# Designing a minibinder against a Natrinema versiforme receiver protein

A binder that covers a protein surface displaces water, which favors nonpolar side chains but leaves polar groups needing new partners. The site on this target, a response regulator receiver protein from Natrinema versiforme, presents both kinds: nonpolar strand and helix residues lie among charged side chains and backbone groups.

Target sequence: MYKRQGRTALEQLSESIDVVLLDRHMPDITGDRVLEEIRAAGYDCWVIMVTAVDPGLDIVELDLDDYVTKPVTRAQLTRIIENLRVQSRYGDGDRRELESLSNKMETLEDEHSVEELTETEGYQRLESELKDLSDSLLEDIDE

Starting binder, 63 residues: PPPAGRYLRVLIPDPDADPDRLRRPRNLVAFLSRHYGMIDLDPDTVAYDVDEDGNIIVYLPLP

Here is the predicted structure of the unmutated complex.
Amino acid sequence: MYKRQGRTALEQLSESIDVVLLDRHMPDITGDRVLEEIRAAGYDCWVIMVTAVDPGLDIVELDLDDYVTKPVTRAQLTRIIENLRVQSRYGDGDRRELESLSNKMETLEDEHSVEELTETEGYQRLESELKDLSDSLLEDIDE
Amino acid sequence: PPPAGRYLRVLIPDPDADPDRLRRPRNLVAFLSRHYGMIDLDPDTVAYDVDEDGNIIVYLPLP
């Protein structure tokens, strides 16, 4: 159950899993650790972090696609699926990353004032990453 | 077995699961309702697999 649980999830990812729902605070391995292993292995599935805890500023450093608090309702799951379908239909890695960065920004902005966020180095870096990606996408279109 | 047509494969790790118990659809739906709030799943029609370690793969049809 312990390490085997996290390793078994990685074995399933080799079969085109579209979405992973990770509880951030699993008993024997954290969702953060499993997310790191998923991305290190090169899988590009949607990873949705699920927890009872409101998000802190630390989520800036996580390569997740969305962050939801429990319970995960059918309406939320449907919204997650519709977002995934749009990104998968286009097959555009840069657009997916833009959506993931935007989701992180919205999550932080829901929990913190803009004044607090603009003084935070992690948030400043997130804004810079979003700008760089947006500028790159515009250059492809204009040229 | 996966359903026919287009679907999403949703992986739900479950470290505390009894895999044999979750292979009964009523137990699976109760688990997902209690722990994730997925209350609109029908045990008579839900498409899913459970592996030997208790990880759940739910097959969600695309609209």
């Amino acid at each position: 159950m312990y390490k085997r649980q996290g390793r078994t999830a990685l074995e399933q990812l080799s079969e085109s899993i579209d979405v992973v729902l990770l509880d951030r605070h699993m008993p024997d391995i954290t969702g953060d650790r499993v997310l790191e292993e998923i991305r290190a292995a090169g899988y590009d599935c949607w990873v949705i972090m699920v927890t009872a805890v409101d998000p802190g500023l630390d989520i800036v450093e996580l390569d997740l696609d969305d962050y939801v608090t429990k319970p995960v309702t059918r309406a939320q799951l449907t919204r997650i699926i519709e977002n995934l379908r749009v990104q998968s239909r286009y097959g555009d890695g840069d657009r997916r990353e833009l959506e993931s960065l935007s989701n992180k920004m919205e999550t932080l902005e829901d929990e913190h004032s803009v004044e607090e966020l603009t003084e935070t180095e992690g948030y400043q870096r997130l804004e810079s990453e979003l700008k760089d990606l947006s500028d790159s996408l515009l250059e492809d279109i204009d040229e | 077995p996966p359903p026919a047509g287009r679907y999403l494969r949703v992986l739900i790790p479950d470290p505390d699961a009894d895999p044999d118990r979750l292979r009964r659809p009523r137990n699976l739906v109760a688990f997902l309702s209690r722990h994730y709030g997925m209350i609109d799943l029908d045990p008579d029609t839900v498409a899913y697999d459970v592996d030997e370690d208790g990880n759940i793969i739910v097959y969600l049809p695309l609209p």

All structures and outcomes here are computed by a structural model, so the effects are plausible but untested. Each trial mutates the best design so far, called the reference, and is compared with it. Mutated residues always belong to the binder.

## Trial 1

Problem: Do Asp16 to Ala and Gly37 to Gln together weaken or strengthen predicted binding?

Solution: They weaken it. Both are loop residues: Asp16 grazes the target's Pro27, and Gly37 lies lightly against its stretch from Pro71 to Arg74. The variant has no reliable pose. Glutamine may crowd a spot suited to glycine, but the pair's effects cannot be separated.

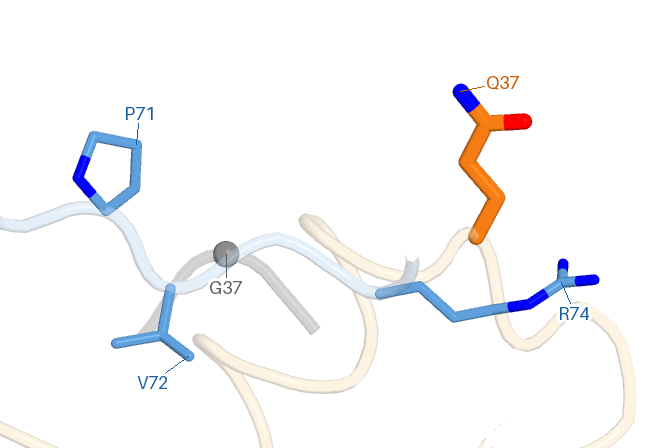
Gly37 to Gln near target Pro71, Val72 and Arg74, with the old side chain gray, the new one orange and target residues blue. Dashes in these pictures mark polar contacts in a single prediction; some don't hold up in repeat predictions, and the text doesn't count them.

## Trial 2

Problem: Should we worry that Arg21 to Leu might harm binding?

Solution: Yes, binding is predicted to worsen. Neither residue keeps a contact with the target from this position in the first helix, yet the binder docks differently. The contacts do not explain the loss.

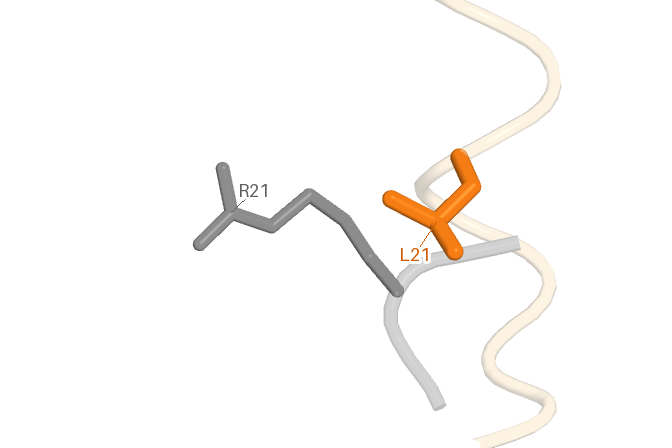
Arg21 to Leu, with no target residue close enough to draw.

## Trial 3

Problem: Does the Asp16 to Trp variant retain less predicted affinity than the reference?

Solution: Yes, it retains less. Aspartate brushes the target's Pro27, whereas tryptophan finds no lasting partner and the pose changes. A large ring with nothing to lie against probably suits this loop less than a small, water-friendly side chain.

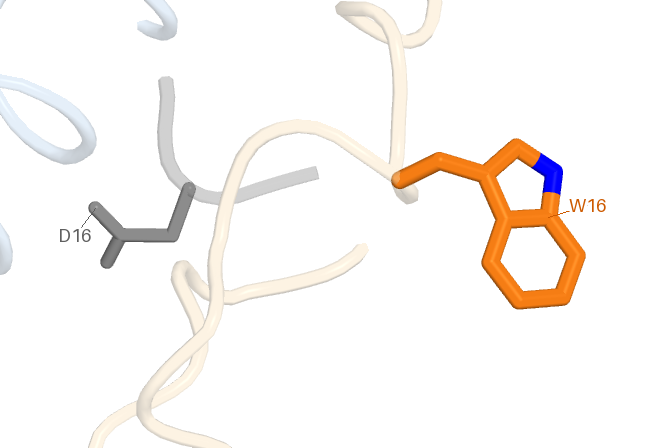
Asp16 to Trp, with no target residue close enough to draw.

## Trial 4

Problem: If Arg9 to Ala and Met38 to Glu were made, would binding suffer?

Solution: Yes, it is expected to suffer. Arg9, in the first strand, rests on the target's Ile17 and hydrogen-bonds to its Glu15 backbone, while its own backbone pairs with Asp18 and Val19. Met38, in a loop, lies against target Leu77. The variant cannot be placed confidently. Trimming arginine or putting a charge beside leucine could each be responsible.

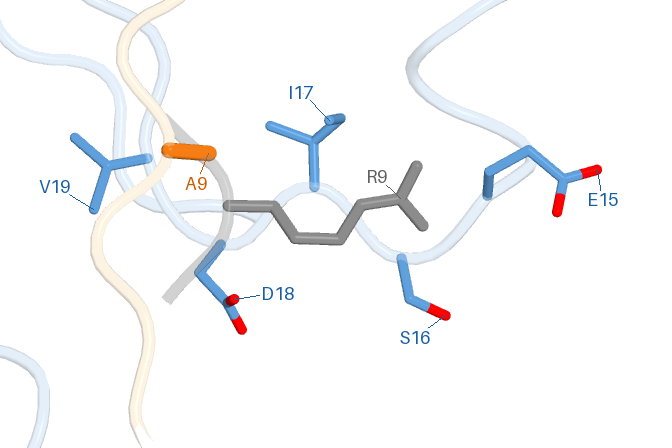
Arg9 to Ala beside target residues Glu15 through Val19.

## Trial 5

Problem: Does Asp40 to Glu weaken or strengthen modelled binding?

Solution: It weakens it. Asp40 sits in a loop against the target's Arg74, and with glutamate the docking becomes uncertain. The charge is unchanged, so the extra length and flexibility may be the cost.

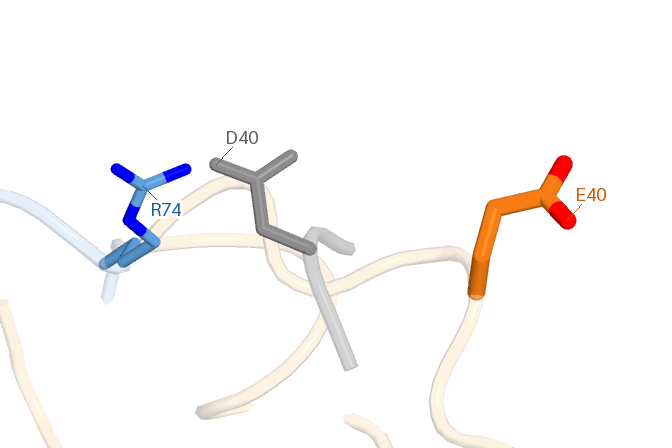
Asp40 to Glu beside target Arg74.

## Trial 6

Problem: Is there reason to fear that Tyr36 to Asn might wreck binding?

Solution: Yes, binding is predicted to worsen greatly. Tyr36, in the second helix, forms a backbone hydrogen bond with the target's Val72. Asparagine could in principle do the same, yet no dependable pose emerges. The aromatic ring may provide nonpolar bulk that holds this helix in place.

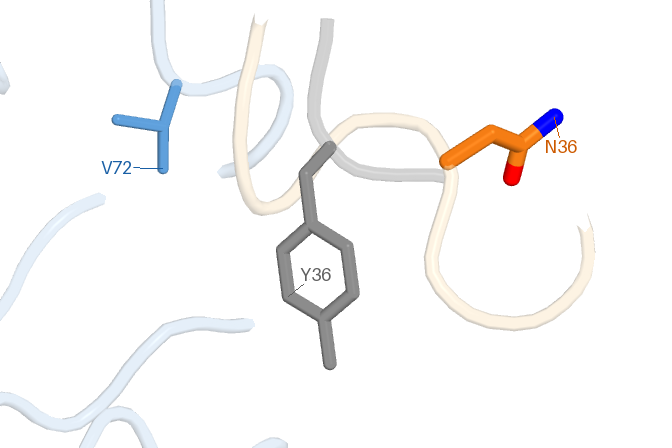
Tyr36 to Asn near target Val72.

## Trial 7

Problem: Does the variant with Arg9 to Lys and Leu11 to Glu retain less predicted affinity?

Solution: Yes, far less. Leu11 nestles among the target's Ala9, Gln12, Ile17 and Val20, and its backbone pairs with Val19 and Leu21. The variant lacks a trustworthy pose. Lysine keeps the charge of Arg9, so burying glutamate among mostly nonpolar groups is the likelier cause, though neither mutation is tested alone.

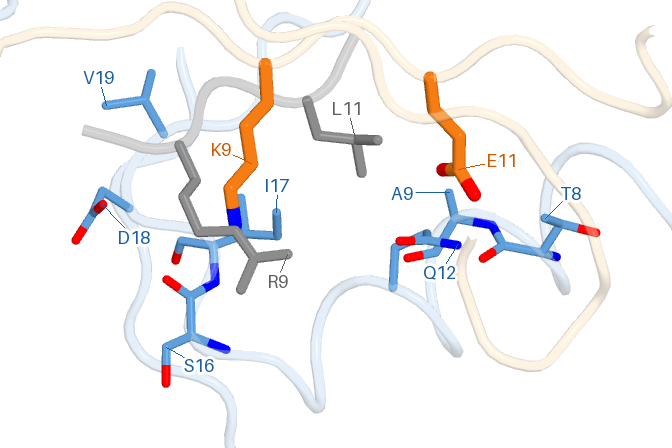
Arg9 to Lys and Leu11 to Glu near target Ala9, Gln12, Ile17, Asp18 and Val19.

## Trial 8

Problem: If Val10 to Thr were made, would binding suffer?

Solution: Yes, the predicted loss is large. Val10, in the first strand, presses against the target's Val19 and Leu21. Threonine has nearly the same shape but swaps a methyl for a hydroxyl, and the model no longer settles on a pose. That hydroxyl probably gives up water without finding a partner.

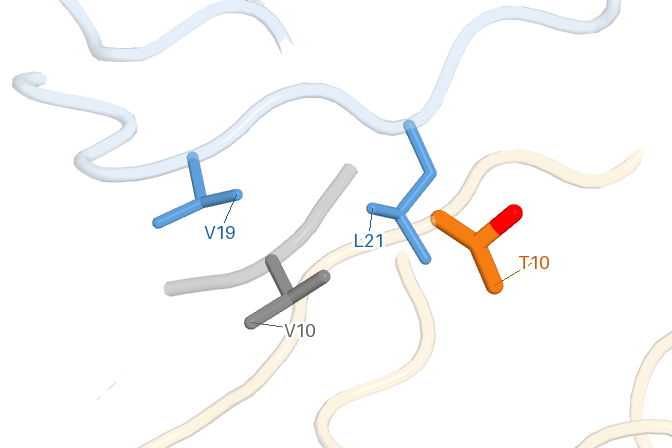
Val10 to Thr beside target Val19 and Leu21.

## Trial 9

Problem: Does Asp51 to Val weaken or strengthen predicted binding?

Solution: It weakens it greatly. Asp51, in the second strand, only skims the target's Thr8 and Gln12, yet the valine variant has no reliable placement. These neighbors may prefer a polar partner, but such light contacts hardly explain so large a loss.

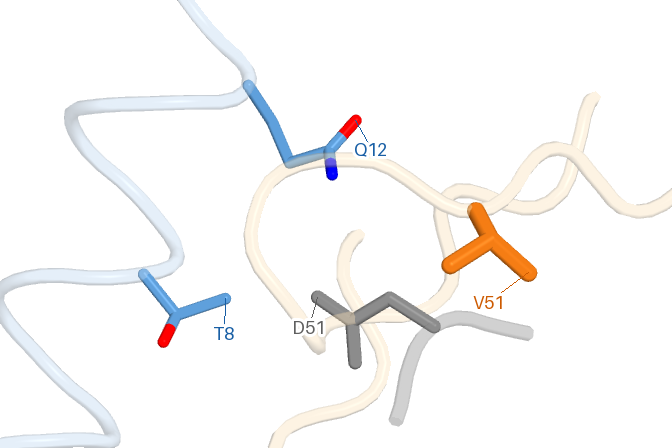
Asp51 to Val near target Thr8 and Gln12.

## Trial 10

Problem: Should we worry that His35 to Asn and Asp49 to Glu might harm binding?

Solution: No, they are predicted to enhance it greatly, and this variant becomes the reference. In the second helix, His35 grazes the target's Lys70, while Asn35 grazes Val72. Position 49, in the second strand, has no lasting target contact either way.

Elsewhere, binder Tyr36 gains packing against target Leu21, Arg9 reaches Ser16, and Leu11 trades Ala9 for Leu13. The benefit may come from a better seating of the binder, and neither mutation can be credited alone.

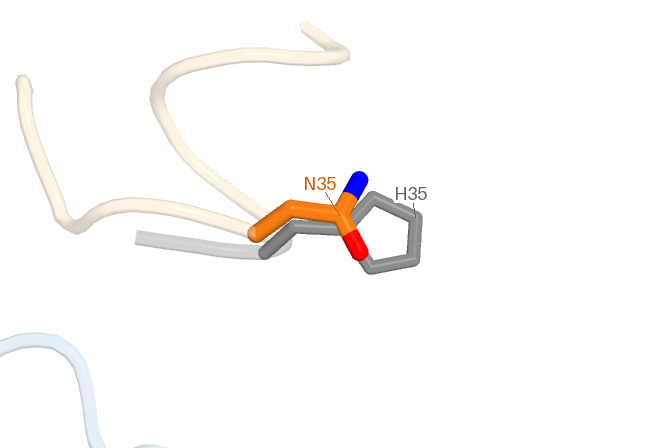
His35 to Asn, with no target residue close enough to draw.

## Trial 11

Problem: Does the variant with Asp18 to Leu and Tyr36 to Ile retain less predicted affinity than the new reference?

Solution: Yes, far less. Tyr36 now covers the target's Leu21 and Val50. In a shifted pose, Ile36 instead meets Leu84 and makes a backbone hydrogen bond to Arg85. Binder position 18, a loop residue previously out of steady contact, just reaches target Leu21 as leucine.

New contacts appear, but binder Val10 loses target Leu21 and Asp51 loses a hydrogen bond to Gln12. Removing the ring may unseat the binder, as in trial 6, although the loop mutation could contribute.

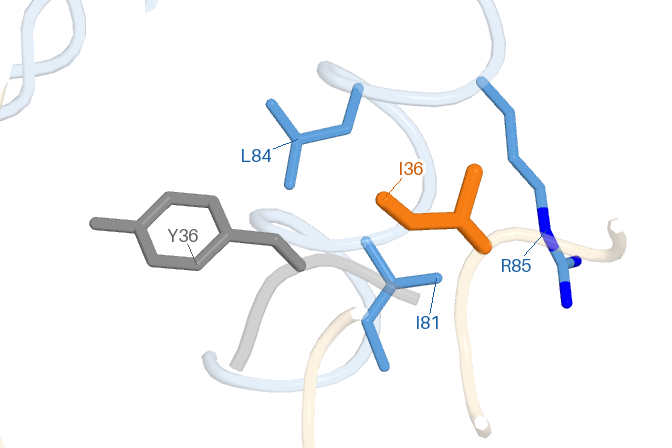
Tyr36 to Ile near target Ile81, Leu84 and Arg85.

## Trial 12

Problem: If Arg9 to Val and Pro63 to Asn were made, would binding suffer?

Solution: Yes, it is expected to suffer badly. Arg9 lies along the target's Ser16 and Ile17, while the terminal Pro63 has no persistent contact in this reference. The variant yields no credible pose. Valine suits strands but may lack the reach and polar tip needed here; its effect is not isolated.

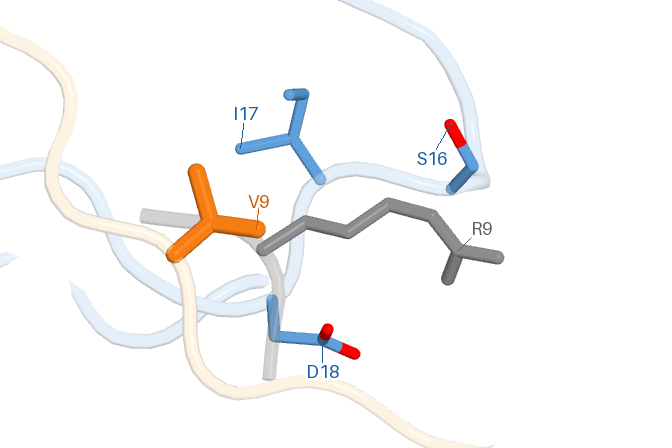
Arg9 to Val beside target Ser16, Ile17 and Asp18.

## Trial 13

Problem: Do Arg9 to Met and Ile12 to Met weaken or strengthen modelled binding?

Solution: They weaken it greatly. Position 9 loses its backbone pairing with the target's Asp18 and Val19 and only brushes Val19 and Leu21. Position 12 moves from target Leu21 to Met26, and binder Leu8, Val10 and Leu11 all lose contacts. The first strand appears to slide out of alignment, which either mutation could cause.

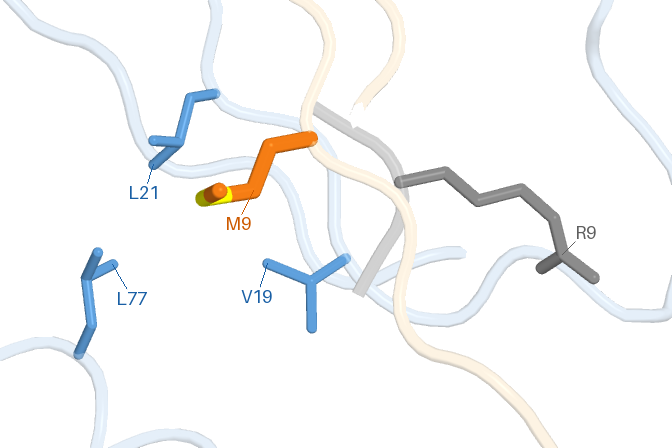
Arg9 to Met near target Val19, Leu21 and Leu77.

## Trial 14

Problem: Is Leu11 to Met a cause for concern?

Solution: Yes, binding is predicted to worsen. Methionine keeps the backbone pairing and the packing against target Gln12, Leu13 and Ile17, but exchanges Val20 for Ala9. The pose shifts, and binder Tyr36 loses target Leu21. Nonpolar character alone seems insufficient, and branched leucine probably fits this hollow better.

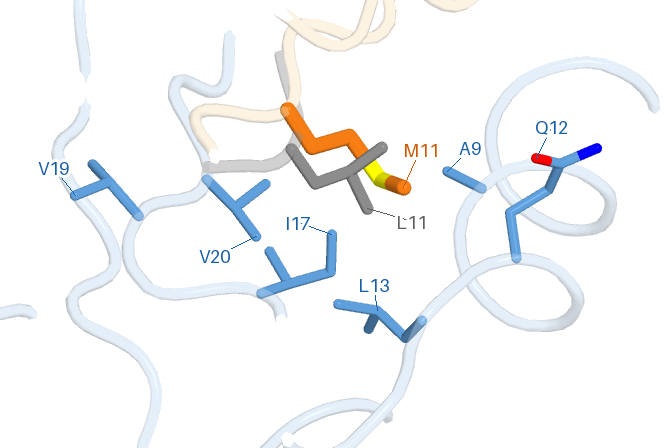
Leu11 to Met among target Ala9, Gln12, Leu13, Ile17, Val19 and Val20.

## Trial 15

Problem: Does the Val10 to Asn variant retain less predicted affinity than the reference?

Solution: Yes, far less. An amide replaces the hydrocarbon that covers the target's Val19 and Leu21, and no firm pose results. As with threonine, the likely cost is a polar group facing a surface that cannot satisfy it.

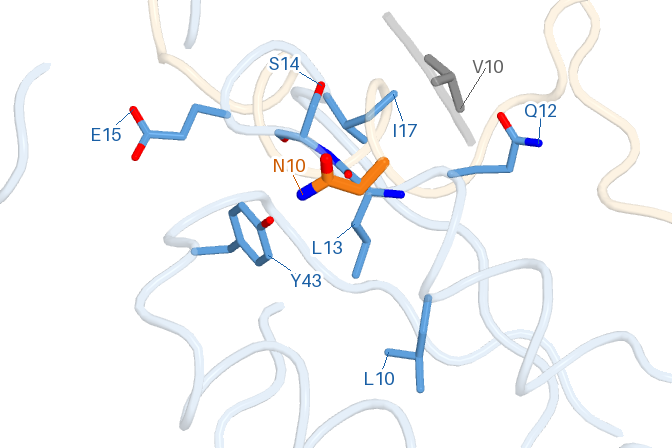
Val10 to Asn, laid onto the reference pose, with target Leu10, Gln12, Leu13, Ile17 and Tyr43 among the residues drawn.

## Trial 16

Problem: If Ile12 to Arg were made, would binding suffer?

Solution: Yes, a large loss is predicted. Ile12, in the first strand, rests on the target's Leu21, and the arginine variant cannot be docked with confidence. A long, charged side chain is probably a poor match for this nonpolar patch.

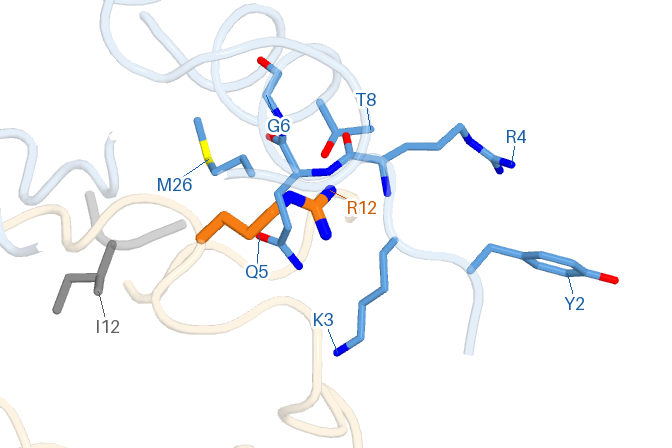
Ile12 to Arg, laid onto the reference pose, with target Tyr2 through Gly6, Thr8 and Met26 drawn.

## Trial 17

Problem: Does Pro13 to Met weaken or strengthen predicted binding?

Solution: It strengthens it, and this variant becomes the reference. Pro13, at the end of the first strand, touches the target's Ala9 and Met26. Methionine keeps these and also reaches Gly6, Leu22 and Val34. Unlike proline, it has a backbone NH to donate, and its backbone now pairs with target Leu21 and Asp23.

Binder Asp14 gains a salt bridge with target Lys70, and Asn35 a backbone hydrogen bond with Val72. Fuller packing and longer strand pairing probably outweigh the costs: Asp14 nears the like-charged target Asp23, Asp51 loses its bond to Gln12, and Asp53 its packing on Thr8.

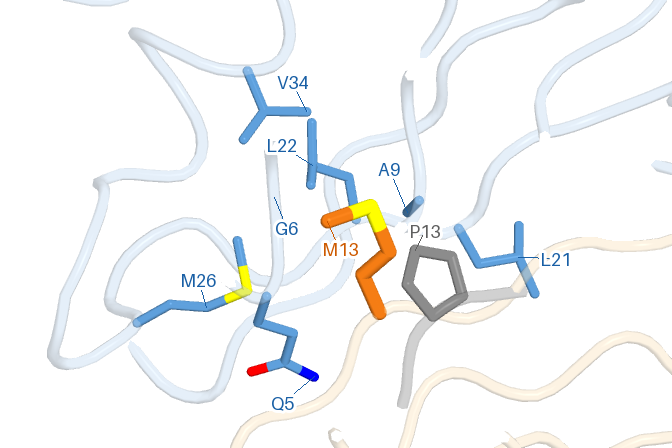
Pro13 to Met among target Gly6, Ala9, Leu21, Leu22, Met26 and Val34.

## Trial 18

Problem: Should we worry that Leu8 to Met and Pro15 to Ser might harm binding?

Solution: No, predicted binding is about the same, so the reference stays. Met8, in the first strand, keeps leucine's contacts with target Asp18, Ile81 and Leu84 and adds Val19. In the loop, Ser15 still touches target Met26 and replaces proline's packing on Asp23 with hydrogen bonds. Binder Asp16 also gains a salt bridge to target Lys70. Lost water contacts and added flexibility may offset these gains.

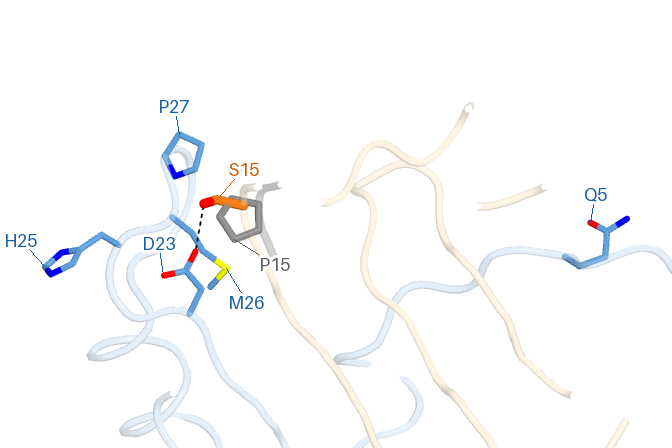
Pro15 to Ser near target Asp23, His25, Met26 and Pro27.

## Trial 19

Problem: Does the Val10 to Ile variant retain less predicted affinity than the reference?

Solution: No, it retains about the same, and the reference stays. Isoleucine covers the target's Val19 and Leu21 just as valine does. Set beside threonine and asparagine, it suggests that this position tolerates a little extra size much better than polarity.

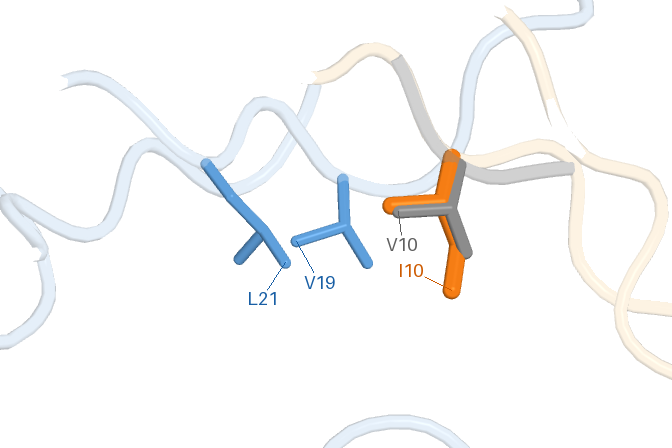
Val10 to Ile beside target Val19 and Leu21.

## The resulting design

The best design is the variant from trial 17, carrying Pro13 to Met, His35 to Asn and Asp49 to Glu. It is predicted to bind far better than the starting design, with a confidently modelled interface.

Final sequence: PPPAGRYLRVLIMDPDADPDRLRRPRNLVAFLSRNYGMIDLDPDTVAYEVDEDGNIIVYLPLP

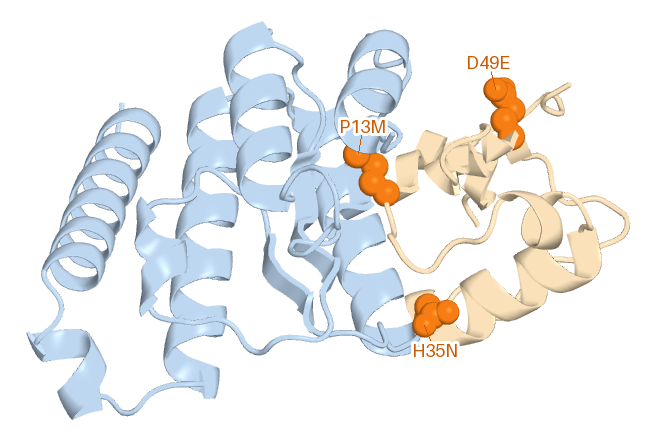
The final complex, with the target pale blue, the binder pale orange and side chains that differ from the start as orange spheres.

## What this target wants from a binder

The predictions favor a binder strand, residues 8 to 13, whose backbone pairs with the target from Asp18 to Asp23. Along it they favor leucine or methionine at 8, valine or isoleucine at 10, leucine at 11, isoleucine at 12, and methionine at 13 to reach target Leu22, Met26 and Val34. Arg9 is worth keeping, although its replacements all come paired with other mutations.

Beyond the strand, they favor Tyr36 over target Leu21 and Val50, short Asp40 beside target Arg74, and Asn35 together with Glu49. Binder Asn35 and Gly37 bond to the backbone of target Val72, and Met38 covers Leu77.

They disfavor polar or charged side chains at positions 10 to 12, loss of the ring at 36, and the nonpolar replacements tried at Asp16, Arg21 and Asp51, even though those residues make little or no contact. Extra contacts alone do not assure stronger predicted binding, and every variant that shifts the pose at the expense of strand or Tyr36 packing fares worse.